User: The target is a BlaI/MecI/CopY family transcriptional regulator from unclassified Nonomuraea, possibly just one domain of it.

Target sequence: MGEFGPLEQAVMECLWAASRPLLIRDVLEQVNHARERPLAYTTLQTVADRLARKALVTRSRVGTAIAYAPTRSREEHVLAVMLDALSDLPDRGPVLARFAESVDSEDAQRLLDALADRGASGPTRSEGPWQETSRD

Starting minibinder: NLSDEALEAFERLEQLIEEELGQEDVFIFGRYALEMLEGAYEGDKEEMREYREEFLEEAKDKMSPKIREAFEKLVEIAEKLANQ

Predicted structure:
């Protein structure tokens, strides 16, 4: 349901793990390393270009080649998915309570610390989710 | 599972196109078949139909019986996947 297909997921995982934009040949090498049957260069190029059309990756020129990088960090992407799922609920309370019960104690403590800091830094912004300052 | 079957069906189709027609046609035809499959993961049946038709139109006079059979197998699996 609107999620990544397995090839899209594989490409995104490679791009999120990288410290810099990757060429398709770099992605191909990483993806095929673990595969018994290697994928074609053009297959990964098509997937990456589809992700670019969805604004999930950006394209840039490096010499004569095209490099790909994720539009958002993995963390920002996961956050967007979580917030989108919550926005469909008429009452978020029960889901948030169950989430709090389900997280392990370390993550619960991280969340508590973050909420405490939020009180010191200010509450949720009133503007849309795509402000430039929220990406960094 | 259906996701793995669909990917295997696509890889078989891609291999046949490369062997019979060459790498250039893998980019042209394989692209449309892959886009159809990606539409199936999203449940976008209109996108699936559009890319299926693009594949058939572009491959019209180049499609061997083996390529046709492989493509129809992919379509069958993709339709099941989209209906999950």
């Amino acid at each position: 349901m609107g999620e990544f297909g397995p090839l899209e997921q594989a490409v995104m995982e490679c791009l999120w793990a990288a410290s810099r934009p990757l060429l398709i040949r770099d992605v191909l090498e990483q993806v095929n390393h673990a595969r018994e049957r290697p994928l074609a260069y053009t297959t990964l190029q098509t997937v990456a270009d589809r992700l670019a059309r969805k604004a999930l990756v950006t394209r840039s020129r490096v010499g004569t080649a095209i490099a790909y990088a994720p539009t958002r960090s993995r963390e920002e992407h996961v956050l967007a998915v979580m917030l989108d799922a919550l926005s469909d609920l008429p009452d978020r309370g029960p889901v948030l309570a169950r989430f709090a019960e389900s997280v392990d104690s370390e993550d619960a403590q991280r969340l508590l610390d973050a909420l405490a800091d939020r009180g010191a830094s200010g509450p949720t912004r009133s503007e849309g989710p795509w402000q430039e300052t929220s990406r960094d | 599972n259906l996701s793995d079957e669909a990917l295997e069906a696509f890889e078989r189709l891609e291999q046949l196109i490369e062997e019979e027609l060459g790498q250039e046609d893998v980019f042209i035809f394989g692209r449309y078949a892959l886009e159809m499959l990606e539409g199936a993961y999203e449940g976008d049946k209109e996108e699936m139909r559009e890319y299926r038709e693009e594949f058939l139109e572009e491959a019209k006079d180049k499609m061997s019986p083996k390529i046709r059979e492989a493509f129809e197998k992919l379509v069958e699996i993709a339709e099941k996947l989209a209906n999950q």

All structures and binding outcomes here are computed, not measured.

What does F27->Y/E47->R do to the binder?

Model: This candidate ranks far lower than the starting design and has no reliable docked position. F27 rests against target T42, and E47 forms a salt bridge with target R50. Arginine probably turns that attraction into repulsion, though the substitutions are not separated.

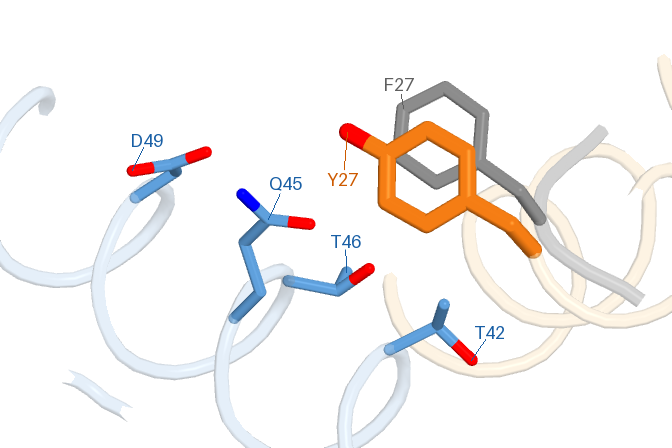
F27->Y overlaid on the earlier pose near target T42, Q45, T46 and D49, with the old side chain gray, the new one orange and target residues blue. The close-ups each come from a single predicted structure, whose polar contacts are dashed; the text follows the consensus of the predictions, so the two can differ.

User: What about F27->D?

Model: It is predicted to be tolerated, ranking about level. Aspartate still touches target T42 and adds a hydrogen bond to it, while binder E38 loses contact with target E8. An aromatic ring seems unnecessary here.

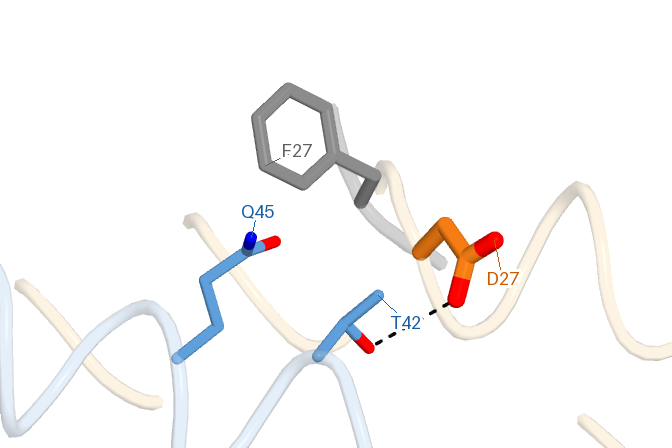
F27->D beside target T42 and Q45.

User: And F10->N?

Model: Predicted binding is weaker, and the pose becomes uncertain. F10, in helix 1, only grazes target T43, so its contacts explain little. The ring may help support the binder's own core.

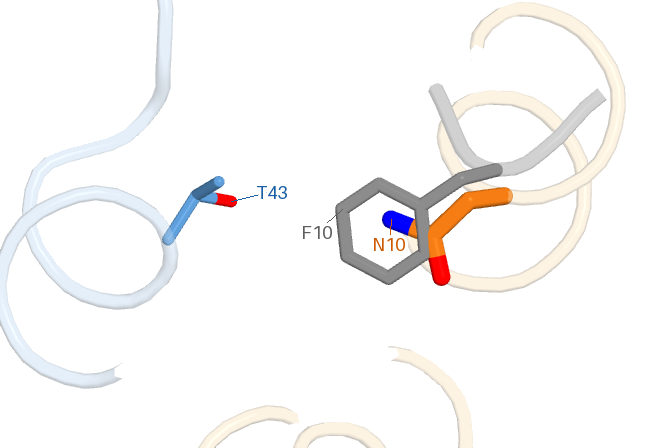
F10->N beside target T43.

User: How does R31->F/Y41->M fare?

Model: It ranks far lower, with no dependable pose. In helix 2, R31 brushes target T46, while Y41 lies against target G5 and P6. Methionine may replace that flat ring poorly, but either substitution could be responsible.

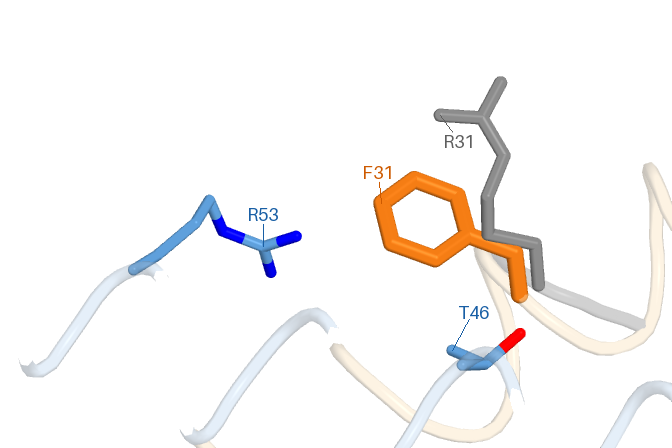
R31->F overlaid on the earlier pose near target T46 and R53.

User: What happens with E35->F/Y51->H?

Model: The pair is predicted to be damaging, and docking becomes uncertain. E35 touches target T46 and forms salt bridges with target R50 and R53, which phenylalanine cannot make. That seems the likelier cause, since Y51 hardly reaches R53.

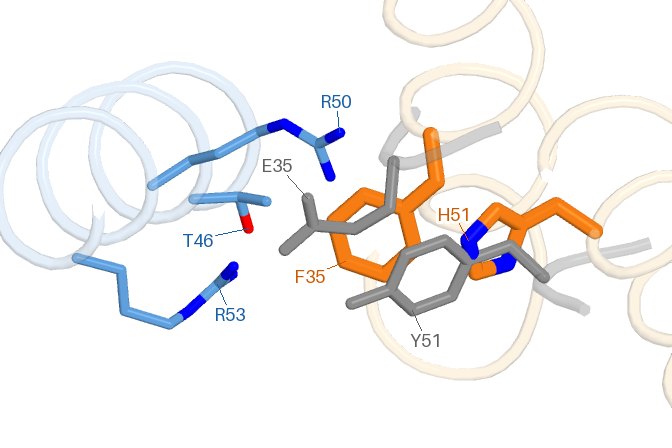
E35->F/Y51->H near target T46, R50 and R53.

User: And Q23->E?

Model: Predicted binding is essentially unchanged. Neither side chain makes a lasting target contact, so the added charge has no evident partner. The starting design remains the best design so far.

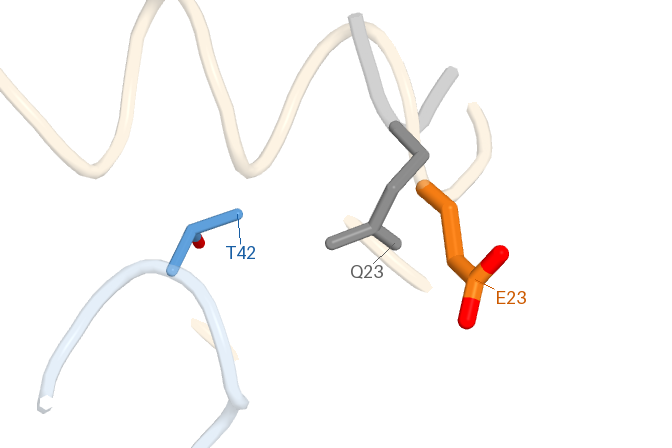
Q23->E with target T42.

User: What about E35->R/E38->H?

Model: Predicted binding is much weaker, with no trustworthy pose. Arginine would put positive charge where E35 pairs with target R50 and R53, probably repelling them. E38, which touches target E8 and R50, changes too and may share the blame.

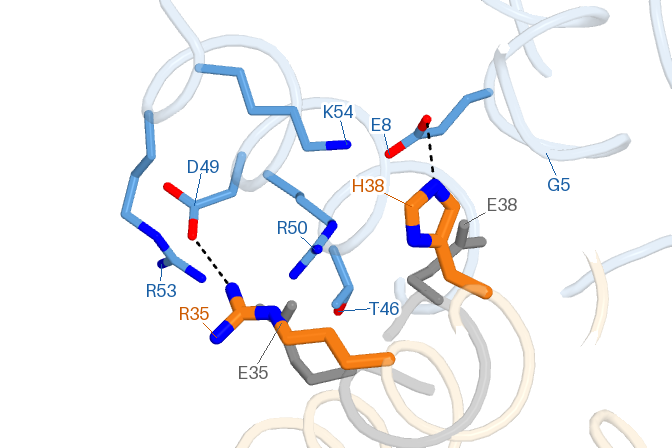
E35->R/E38->H near target E8, T46, R50, R53 and K54.

User: How does L34->N do?

Model: It ranks far lower and cannot be placed reliably. L34, in helix 2, nestles against target T43 and T46. Asparagine's polar amide probably fits poorly against the methyl groups of these threonines.

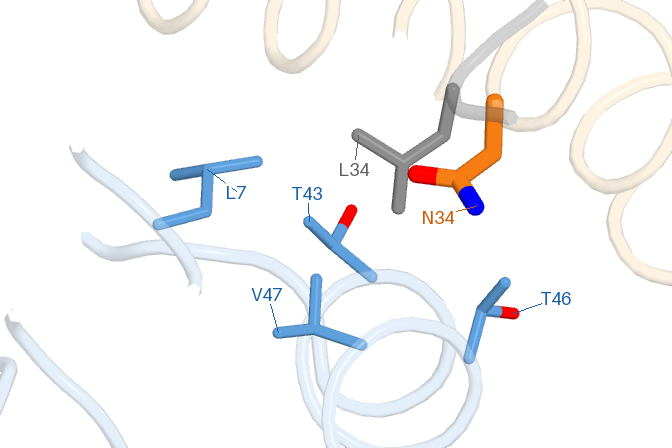
L34->N near target L7, T43, T46 and V47.

User: And G39->Q?

Model: This is predicted to be severely damaging, leaving the pose unresolved. G39 only skims target R50. A full side chain may crowd the interface or the binder's own helices, though the contacts do not establish this.

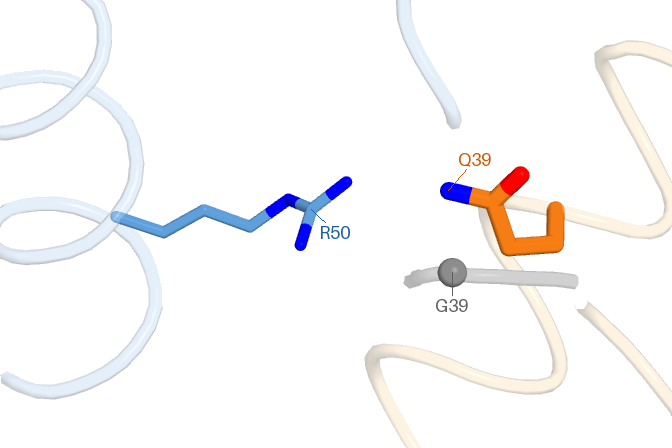
G39->Q beside target R50.

User: What does S3->E/L7->W do?

Model: The candidate ranks much lower, without a credible pose. S3 lightly touches target P6, and binder L7 meets the target's own L7. Tryptophan may be too bulky for that leucine pairing, but its effect is not isolated.

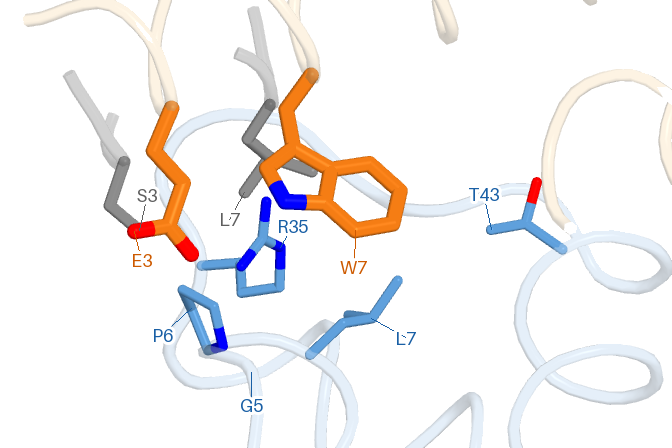
S3->E/L7->W near target G5, P6, L7, R35 and T43.

User: What about G30->I/R31->K?

Model: Predicted binding is stronger, making this the best design so far. G30 has no steady target contact, whereas isoleucine reaches target T42 and T43, plausibly filling a gap. K31 trades a faint contact with target T46 for proximity to the like-charged target R53.

Binder E14 also gains contact with target L39 and A40, including a hydrogen bond to the A40 backbone. Isoleucine looks the likelier contributor, but both substitutions carry forward.

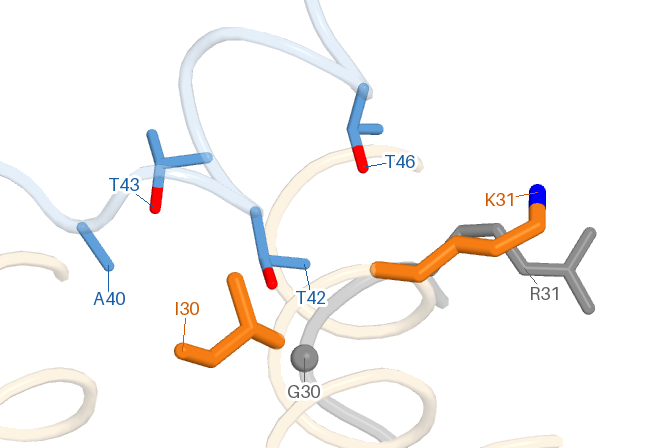
G30->I/R31->K near target A40, T42, T43 and T46.

User: And R12->D/E42->D on top of that?

Model: The pair is predicted to be advantageous and becomes the best design so far. R12 has no steady partner, while D12 forms a salt bridge with R37 in a target loop. Binder Q15 and the E11 backbone also gain hydrogen bonds to R37.

D42 keeps the salt bridges to target R50 and K54 and stays near the like-charged target E8. The new contacts suggest that position 12 matters more, without proving it.

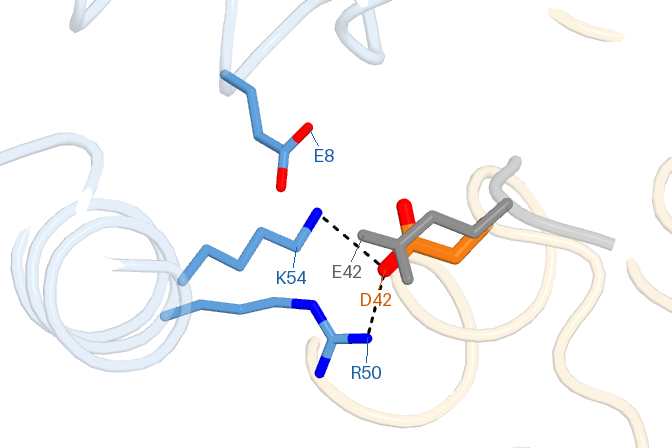
E42->D near target E8, R50 and K54.

User: How does E14->A fare?

Model: It ranks lower. E14 lies against target L39 and A40 and hydrogen bonds to target T43 and the A40 backbone. Alanine, short and nonpolar, keeps none of this. Binder I30 also loses target T43, and a new contact between binder E11 and target R37 apparently cannot compensate.

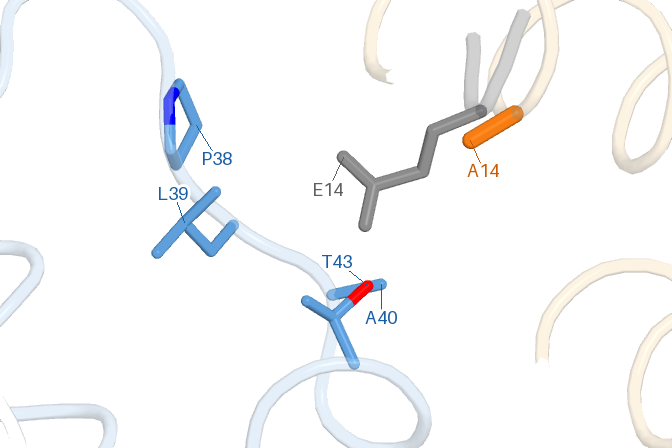
E14->A near target P38, L39, A40 and T43.

User: What about D12->R/E35->L?

Model: Predicted binding is far weaker, and no pose is dependable. The pair removes the acids that engage target R37, R50 and R53. Earlier designs dock with R12, which casts suspicion on L35, although both losses may count.

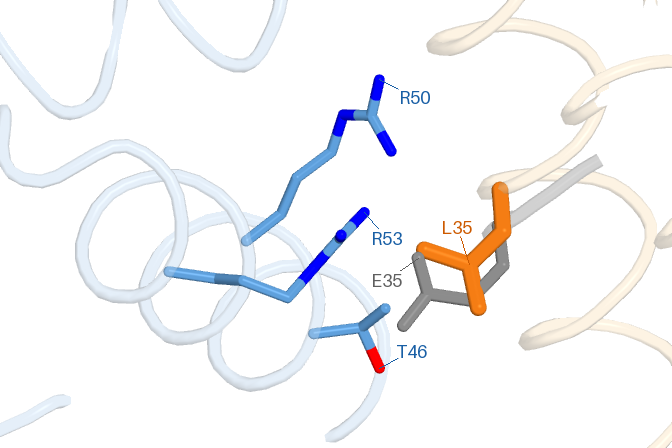
E35->L near target T46, R50 and R53.

User: And E11->L/F27->Y?

Model: These are predicted to be tolerated, with no clear gain, and are not kept. L11 loses the salt bridges to target R35 and R37, but lies against R37 and keeps its backbone hydrogen bond. Binder E8 picks up a salt bridge to R37, perhaps compensating, while binder E14 and I30 lose some contacts.

Y27 touches target T42 as phenylalanine does. That points toward E47->R as the problem in the first candidate, although the surrounding design differs.

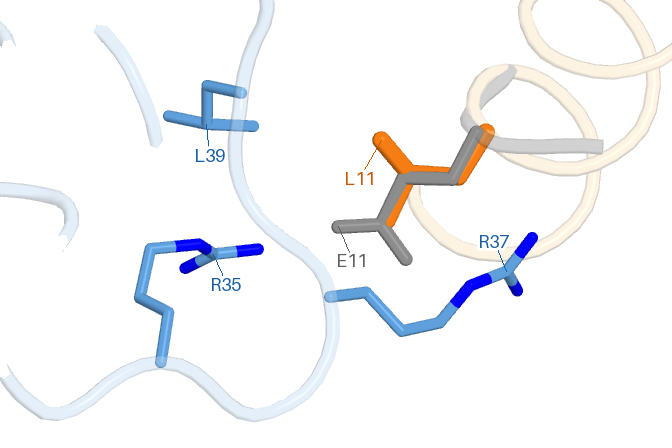
E11->L near target R35, R37 and L39.

User: What happens with E14->D/D42->A?

Model: The ranking is far lower, and the docking is unreliable. Aspartate may be too short for E14's hydrogen bonds to target A40 and T43, and alanine cannot keep D42's salt bridges to target R50 and K54. Either loss could matter.

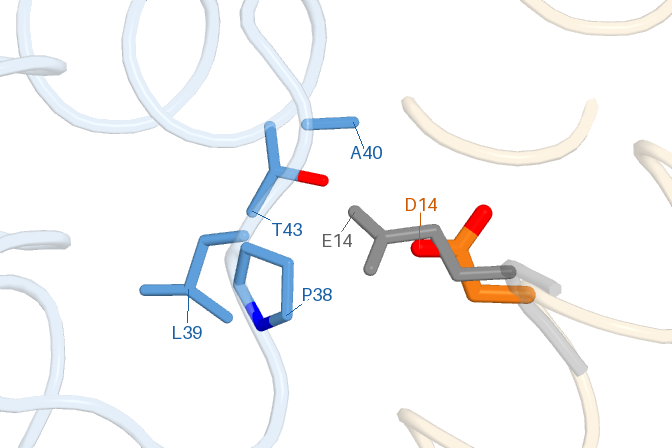
E14->D near target P38, L39, A40 and T43.

User: And E18->P?

Model: It is predicted to be highly damaging, with no settled pose. E18 makes only glancing contact with target A40. Proline lacks the backbone hydrogen a helix needs, so it probably distorts helix 1.

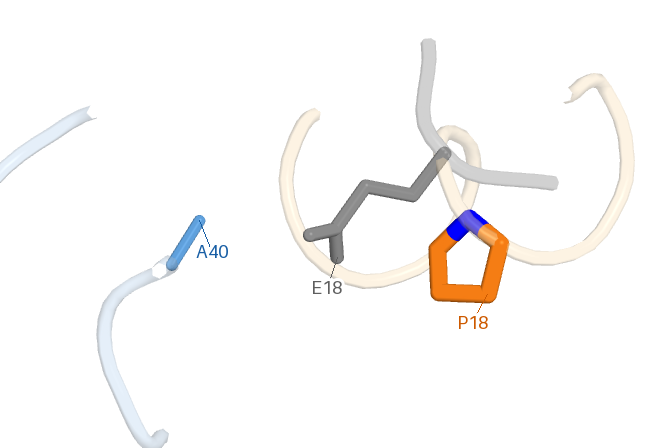
E18->P overlaid on the earlier pose near target A40.

User: What about I30->R?

Model: Predicted binding is weaker. Isoleucine fits against target T42 and T43, while arginine touches A40 and T43 and hydrogen bonds to T42. Binder F10 loses target T43, E14 loses target L39, and E11 trades its backbone hydrogen bond to target R37 for simple contact. The long, charged side chain seems to unsettle its neighbors.

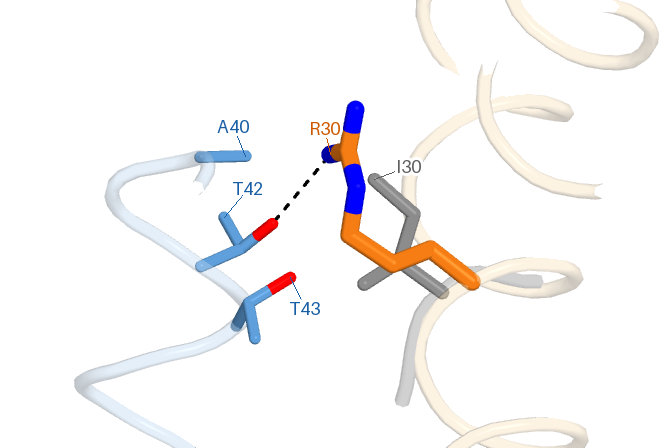
I30->R near target A40, T42 and T43.

User: How does L34->T do?

Model: It ranks higher and becomes the best design so far. Threonine keeps leucine's contacts with target T43 and T46 but gives up target V47, which binder E38 now reaches. Binder E11 also settles against target R37. A smaller side chain may allow a closer fit, and threonine, unlike asparagine, retains a methyl group for nonpolar contact.

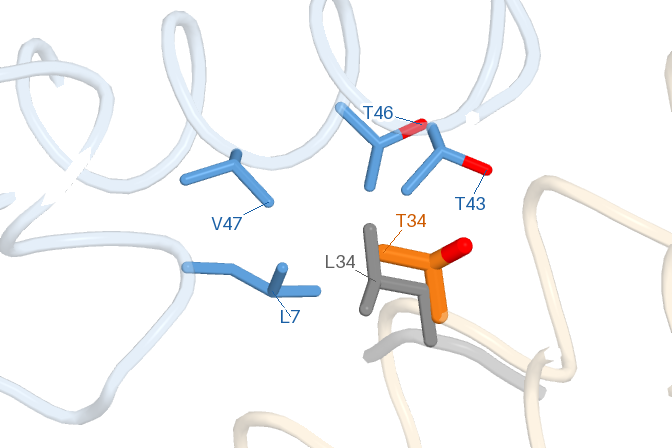
L34->T near target L7, T43, T46 and V47.

User: Which design is best overall, and what does this target want?

Model: The best carries R12->D/G30->I/R31->K/L34->T/E42->D. It ranks far higher than the start, and its predicted interface is confident.

Final sequence: NLSDEALEAFEDLEQLIEEELGQEDVFIFIKYATEMLEGAYDGDKEEMREYREEFLEEAKDKMSPKIREAFEKLVEIAEKLANQ

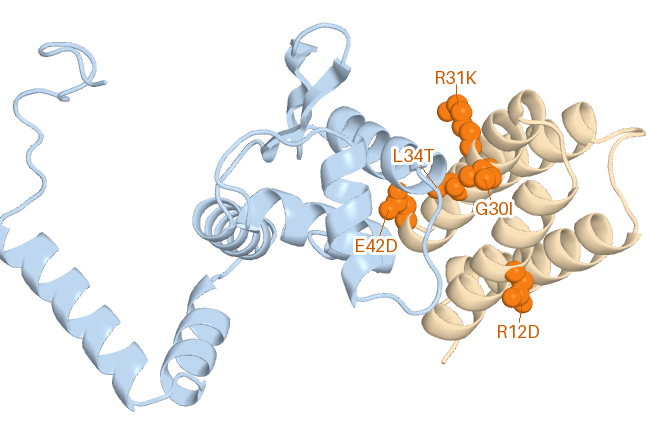
The final complex, with the target pale blue, the binder pale orange and side chains that differ from the start as orange spheres.

The predictions favor acidic binder residues facing the target's basic patches: D12 toward R37, and E35, D42 and E47 toward R50, R53 and K54. That evidence comes from paired substitutions, so individual contributions remain uncertain. Binder E14 has direct support, with a long acidic side chain reaching target A40 and T43.

Against the target's T42, T43 and T46, they favor compact, branched side chains, with isoleucine at binder position 30 and threonine at 34. Binder F10 and G39 are best retained, as, less certainly, are L7 and Y41 at the target's N-terminal end. Positions 23 and 27 are more forgiving, and 11 accepts leucine alongside Y27.

The predictions argue against removing or reversing the negative charges facing target R50, and against alanine at binder position 14, proline at 18, arginine at 30 and asparagine at 34.